Interviewer: The target is a SnoaL-like domain-containing protein from Myxococcia, possibly just one domain of it: MDAESSERHVRHYLDAIGRGDHAVALECFNEDATWTTPPSMPWASVFHGRQAIFDEYFAVDKGLFTTGMDSYDLEQTCVIATPTHVVVEMTHRSTGLNGKKYETDHCIVFEMRNGRIDAVREYIDSLYLQRQMID

The starting design is an 87-residue minibinder: SKKLKVSLTEVGDKLKLSLTVDGKEAEVTFKPFKSIFKLKVPDGKYIVTVFELKDGKFLIIISIKGSDKVVTAVLPLDGESVEVELD

Predicted complex (target, then binder):
């Protein structure tokens, strides 16, 4: 897999997430893929397996954000790709179920294996997240 | 649709979350810093996420493993059950 193919796959995944096509999004991952959140995030963890990512991690997003029930407003602002890694900077805009506005930048590192996402490391402003969505 | 009853109470220095689904109960006791639980009742596996809010209440997020449906509740730490419906 070359850098262009890796980037195309991750953009395909992000487009599916943005429109709420969870079946397409799930198939973008290897079955044993992992997702790692920042340590200070309120539900910080390493989620093992694509089904756990969707059942455990993404379920929290659906419970916190109004747009997470139908779709996500994700604007990609920078993409850097190699044959094995895709780094995406994006702006996530939403409103919480608590009525507070949420708008902040994320940096997400996608590791590729066998043409699919194999590991994800997500970097977010956990203090902002806590203040806007939990407090 | 499924009718869920959820409650949260204090047990010593720990918290106890109880989930009842169509009369069948599961519970977990945990230290306040653990946020995500897998609970099994006869009809399936439930994922329950617990967040402490600034006012001392708790946001509870509930889903069934493999489902795209989610329901939420806000509970005080008093053991009183709140009923919610998961489609």

How does it sit?

Designer: Its strands lie across a patch of target helices and loops. Binder F51 nestles among target P42, W43, V60 and I134, while binder I61 covers target V60, G63 and L64. Binder I36 rests on target F47, and binder K38 forms a salt bridge with target E56. All structures and binding effects here are computed, not measured.

Interviewer: What happens with I36V+E52F?

Designer: The candidate ranks far worse, with no reliable pose. Valine shortens the side chain resting on target F47, and phenylalanine replaces a glutamate that grazes target I134. Either could be responsible.

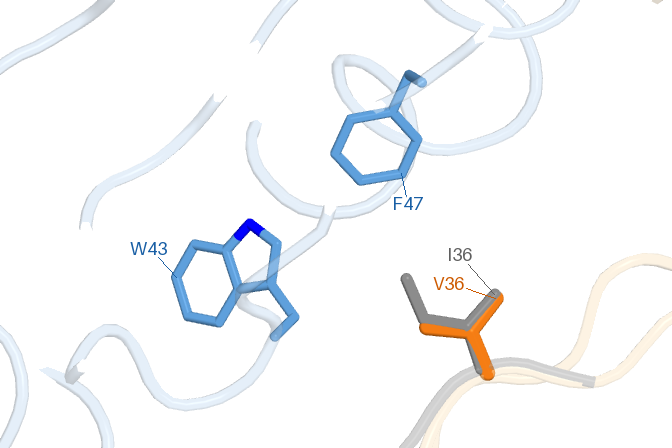
I36V overlaid on the earlier pose near target W43 and F47, with the old side chain gray, the new one orange and target residues blue. Dashes in these pictures mark polar contacts in a single prediction; the text goes by what most predictions agree on, which may be fewer bonds.

Interviewer: And S35D+I47V?

Designer: Binding is predicted to weaken sharply, and the pose becomes uncertain. Binder S35 has no stable contact, but I47 lies against target E56. Lost packing or added charge near an acidic patch could explain it.

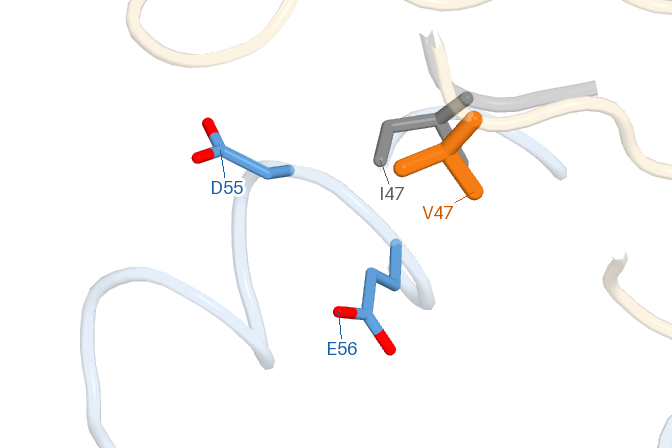
I47V overlaid on the earlier pose, beside target D55 and E56.

Interviewer: What about F51Y?

Designer: It ranks worse, without a dependable pose. The phenylalanine sits among nonpolar target side chains, which may offer an added hydroxyl no partner.

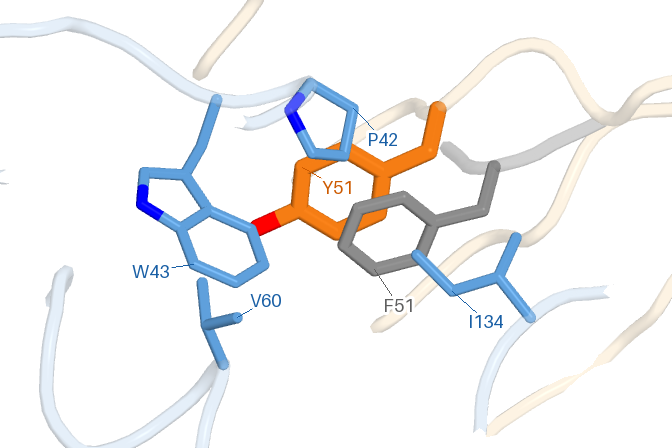
F51Y with target P42, W43, V60 and I134.

Interviewer: How does I36H fare?

Designer: It is expected to reduce affinity greatly. The binder no longer settles convincingly, perhaps because a polar ring is a poor substitute for isoleucine against target F47.

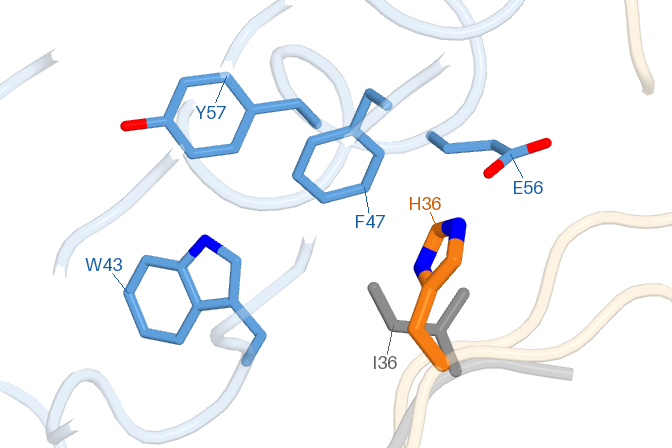
I36H overlaid on the earlier pose, near target W43, F47 and E56.

Interviewer: And V70A, in a binder loop?

Designer: That ranks far worse, with no clear placement. The valine packs against target A59 and K62, and alanine is probably too short to do so.

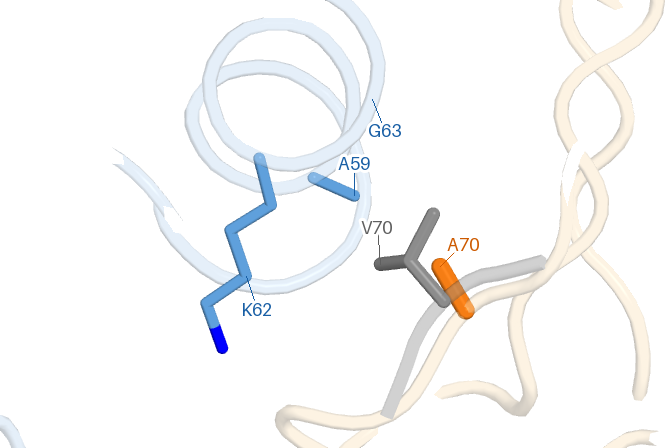
V70A overlaid on the earlier pose, beside target A59, K62 and G63.

Interviewer: What does K38Y do?

Designer: Predicted affinity is about unchanged. Tyrosine replaces the salt bridge to target E56 with a hydrogen bond and keeps the packing, so the charge seems dispensable. Lysine stays.

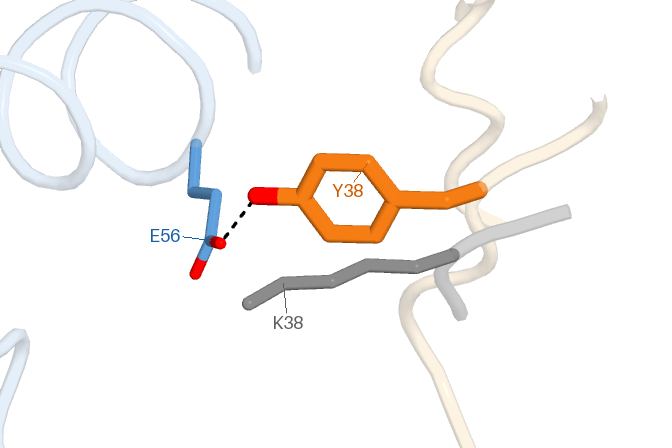
K38Y beside target E56.

Interviewer: And F51H+L59P?

Designer: The pair is predicted to weaken binding severely, leaving no trustworthy pose. Histidine brings polarity to the nonpolar patch. Proline replaces a leucine that only brushes target L64, but may disrupt its strand. The effects can't be separated.

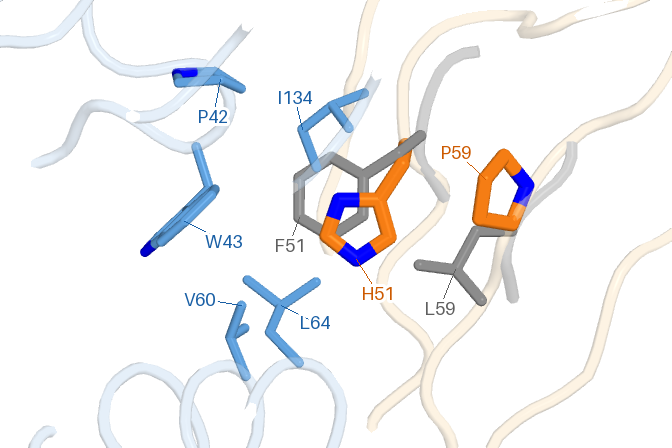
F51H+L59P overlaid on the earlier pose, with target P42, W43, V60, L64 and I134.

Interviewer: What about P42R+F51L on the binder?

Designer: This is expected to enhance affinity, and becomes the best design so far. Binder position 42, in a loop, has no stable contact before or after. L51 stays nonpolar but retains only target P42 from phenylalanine's partners. The contacts don't explain the gain, and neither mutation can be credited alone.

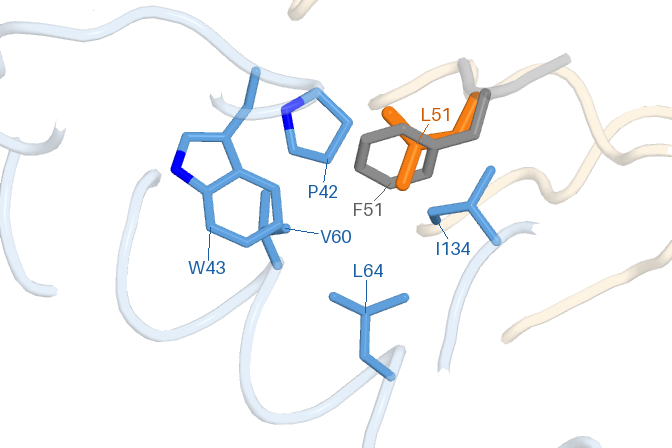
F51L among target P42, W43, V60, L64 and I134.

Interviewer: With those carried forward, how does D68E do?

Designer: It ranks worse. Both residues lie against target H22 and make a backbone hydrogen bond to target K62, so the cause is unclear.

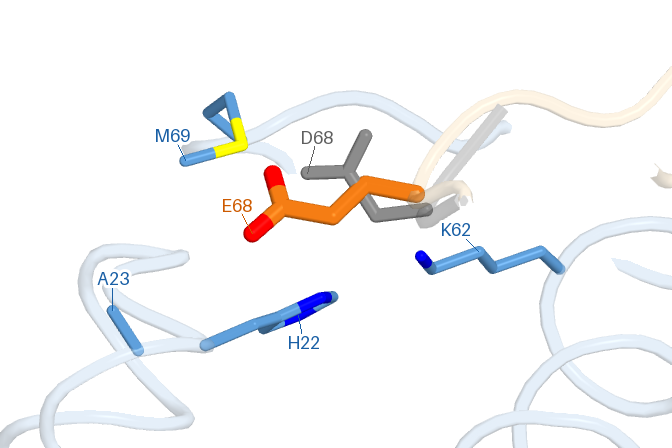
D68E near target H22 and K62.

Interviewer: And I36V by itself?

Designer: Binding is predicted to weaken. Isoleucine reaches target F47, whereas valine, one carbon smaller, holds no lasting contact. Reach seems to matter.

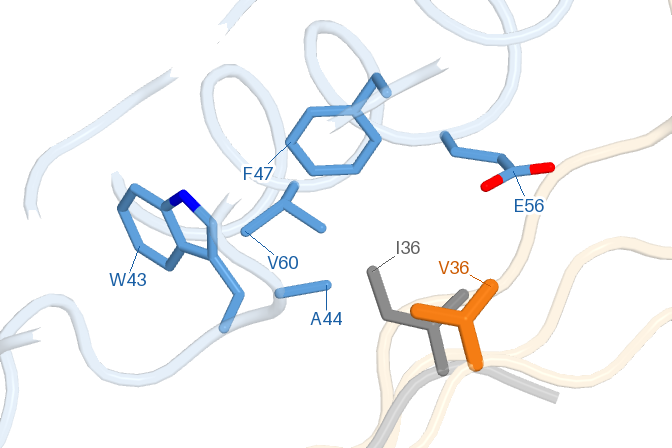
I36V near target W43, F47 and E56.

Interviewer: What about I36L+L53V?

Designer: It ranks about level and isn't kept. Binder L36 packs against target E56 instead of F47, while V53 sits against target I134, which the leucine only skims. These changes may offset each other.

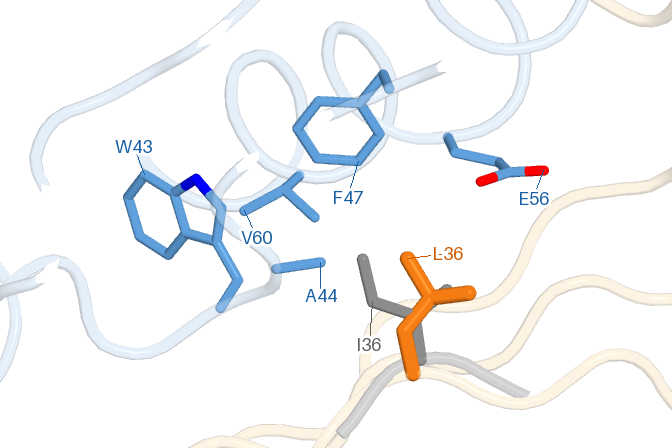
I36L near target W43, F47 and E56.

Interviewer: And I36Y?

Designer: Expected affinity falls. Tyrosine loses target F47 and finds no stable replacement, although binder L51 gains target I134 and binder S63 hydrogen-bonds to the backbone of target D55. Position 36 appears to need a particular shape as well as size.

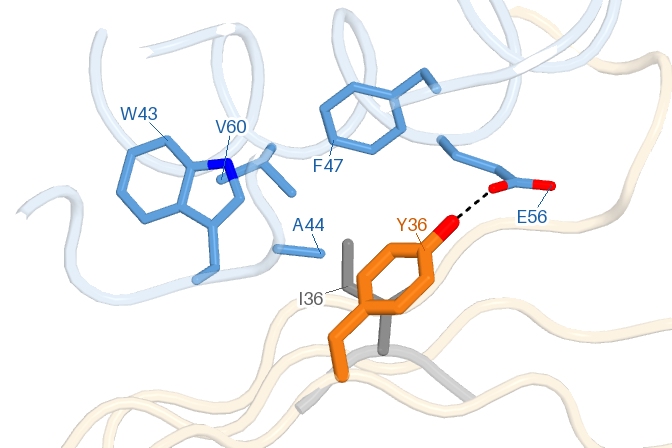
I36Y near target W43, F47 and E56.

Interviewer: What comes of L53K?

Designer: It ranks far better and is now the best design so far. Where leucine hardly meets target I134, lysine packs against it and hydrogen-bonds to the backbone of target I134 and D135. Its long chain and charged tip plausibly suit this end of the target sequence. Binder I36 also gains target W43, L51 gains I134, and E52 makes a backbone hydrogen bond to Q130, though binder G66 loses its bond to D55.

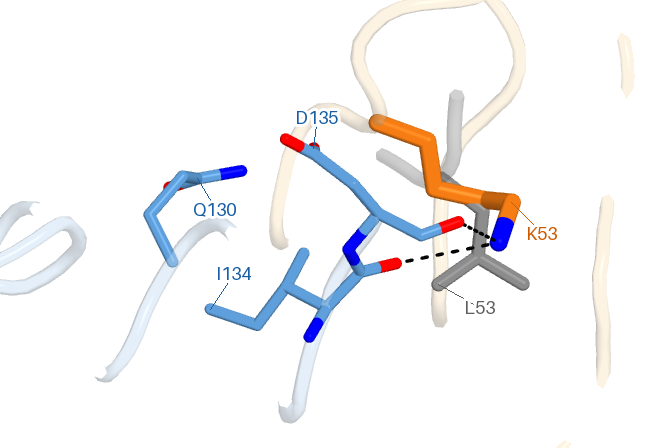
L53K with target Q130, I134 and D135.

Interviewer: Building on that, what about K54S+S63K?

Designer: The combination is expected to reduce affinity. Binder S54 keeps lysine's packing and backbone bond with target D135. Binder K63 forms a salt bridge with target D55 and packs against A59, both of which serine scarcely reaches. But binder K65 loses its packing on D55, and I61 loses target L64, which may outweigh the gains.

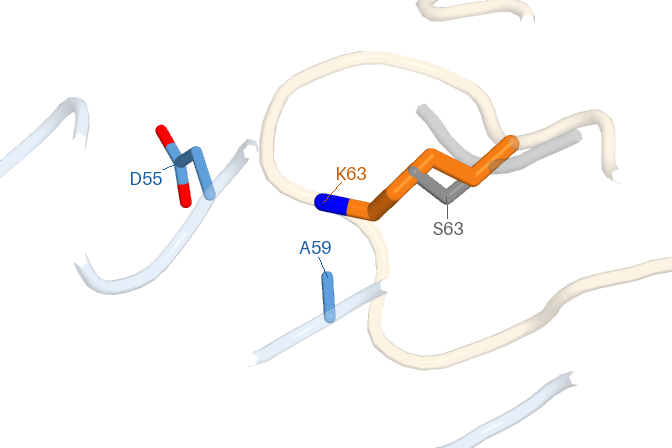
S63K beside target D55 and A59, in the K54S+S63K candidate.

Interviewer: And S63K alone?

Designer: It ranks far worse, with no credible pose. Lysine may crowd the spot where serine sits near target D55 and A59, but that doesn't explain the larger drop without K54S.

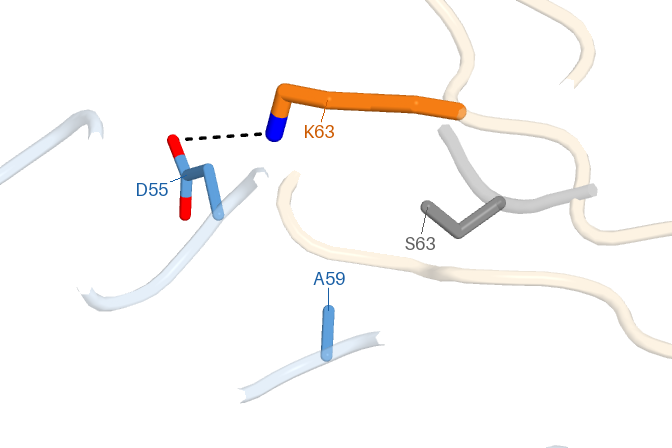
S63K beside target D55 and A59.

Interviewer: What about S63K+D87Q?

Designer: This is predicted to weaken binding. Binder K63 lies against target A59 without a salt bridge. Binder I47 gains packing on target D55, while K65 again loses it. Position 87 has no stable contact either way.

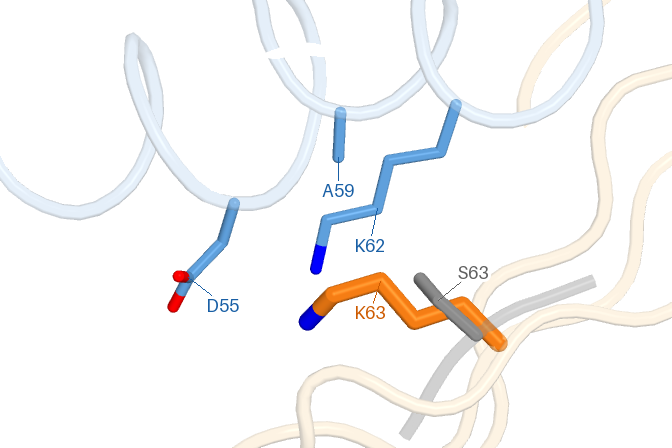
S63K near target D55, A59 and K62, in the S63K+D87Q candidate.

Interviewer: And I61K+G66E?

Designer: Expected affinity drops steeply, and the placement is unreliable. Lysine puts a charge where isoleucine covers target V60, G63 and L64. Glutamate replaces a loop glycine close to acidic target D55. Both are plausible causes.

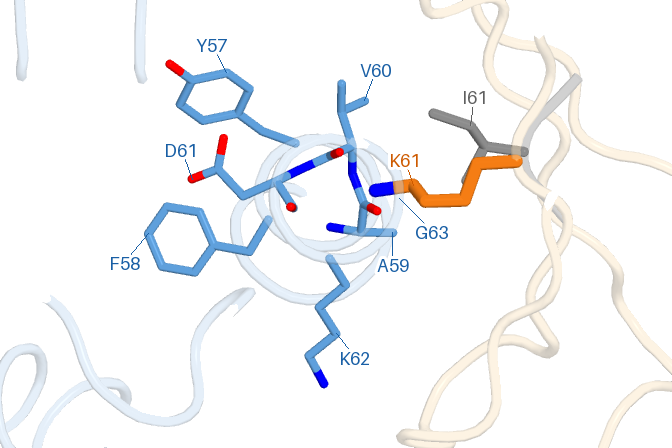
I61K overlaid on the earlier pose, near target V60, K62 and G63.

Interviewer: How does F37V+S81P fare?

Designer: It ranks better, making it the best design so far. Neither position has a stable target contact, before or after. Nearby, binder K34 gains packing on target P42 and W43 and a hydrogen bond to the P39 backbone. Binder S35 and I36 lose W43, and S35 loses its bond to the target P42 backbone. The effect is probably indirect, and could come from either mutation.

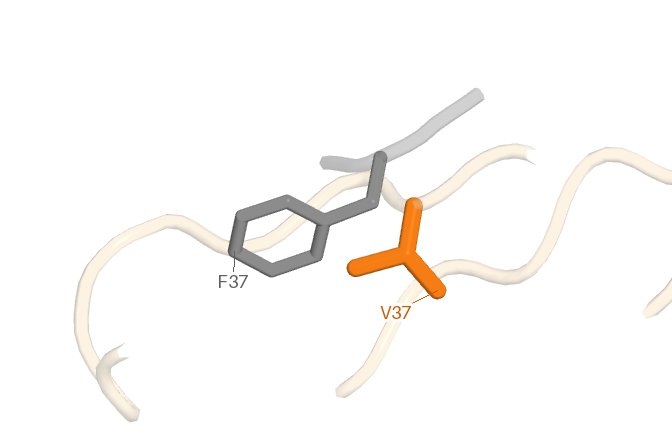
F37V, with no target residue close enough to be drawn.

Interviewer: And S63K on this background?

Designer: Predicted binding is essentially unchanged, so serine stays. Binder K63 packs against target D55 and A59 and bridges to D55, while binder K65 loses its own salt bridge there. Binder L51 gains target W43, and I36 loses F47. The two lysines may compete for D55, with a cost that depends on the background.

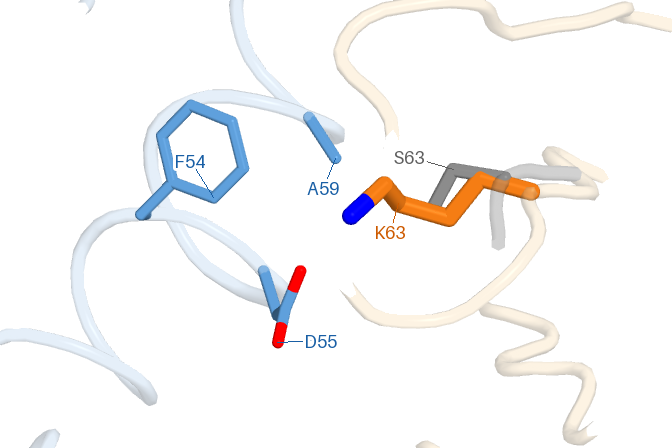
S63K near target F54, D55 and A59.

Interviewer: Which design comes out best overall?

Designer: The one carrying F37V+P42R+F51L+L53K+S81P. It ranks far better than the start and has a confidently predicted interface: SKKLKVSLTEVGDKLKLSLTVDGKEAEVTFKPFKSIVKLKVRDGKYIVTVLEKKDGKFLIIISIKGSDKVVTAVLPLDGEPVEVELD

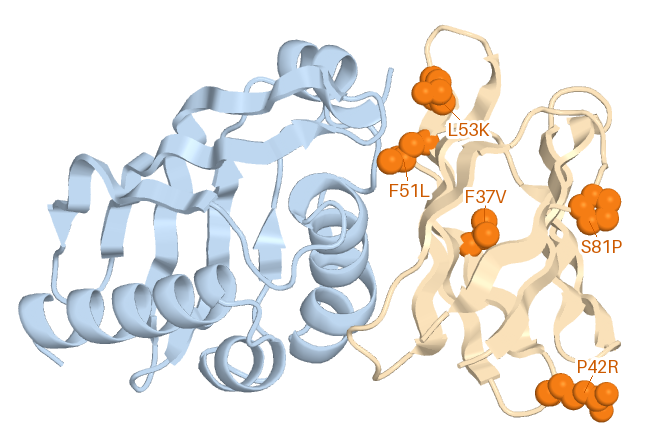
The whole final complex, with the target pale blue, the binder pale orange and side chains that differ from the start as orange spheres.

Interviewer: So what does this target want from a binder?

Designer: The predictions favor a nonpolar center: binder I36 against target F47, L51 against P42 and I134, I61 over V60, G63 and L64, and V70 against A59 and K62. Around it they favor lysines with suitable partners, above all binder K53 at the backbone of target I134 and D135. Binder K34 meets the target loop from P39 to S45, K65 pairs with D55, and K38 pairs with E56, where tyrosine does about as well.

They disfavor valine, histidine or tyrosine at binder position 36, polar rings at 51, shrinking V70 to alanine and lengthening D68 to glutamate. A charge at 61 is suspect, though it appears only alongside another mutation. Serine is the safer choice at 63, where lysine never improves predicted binding, even when it makes a salt bridge.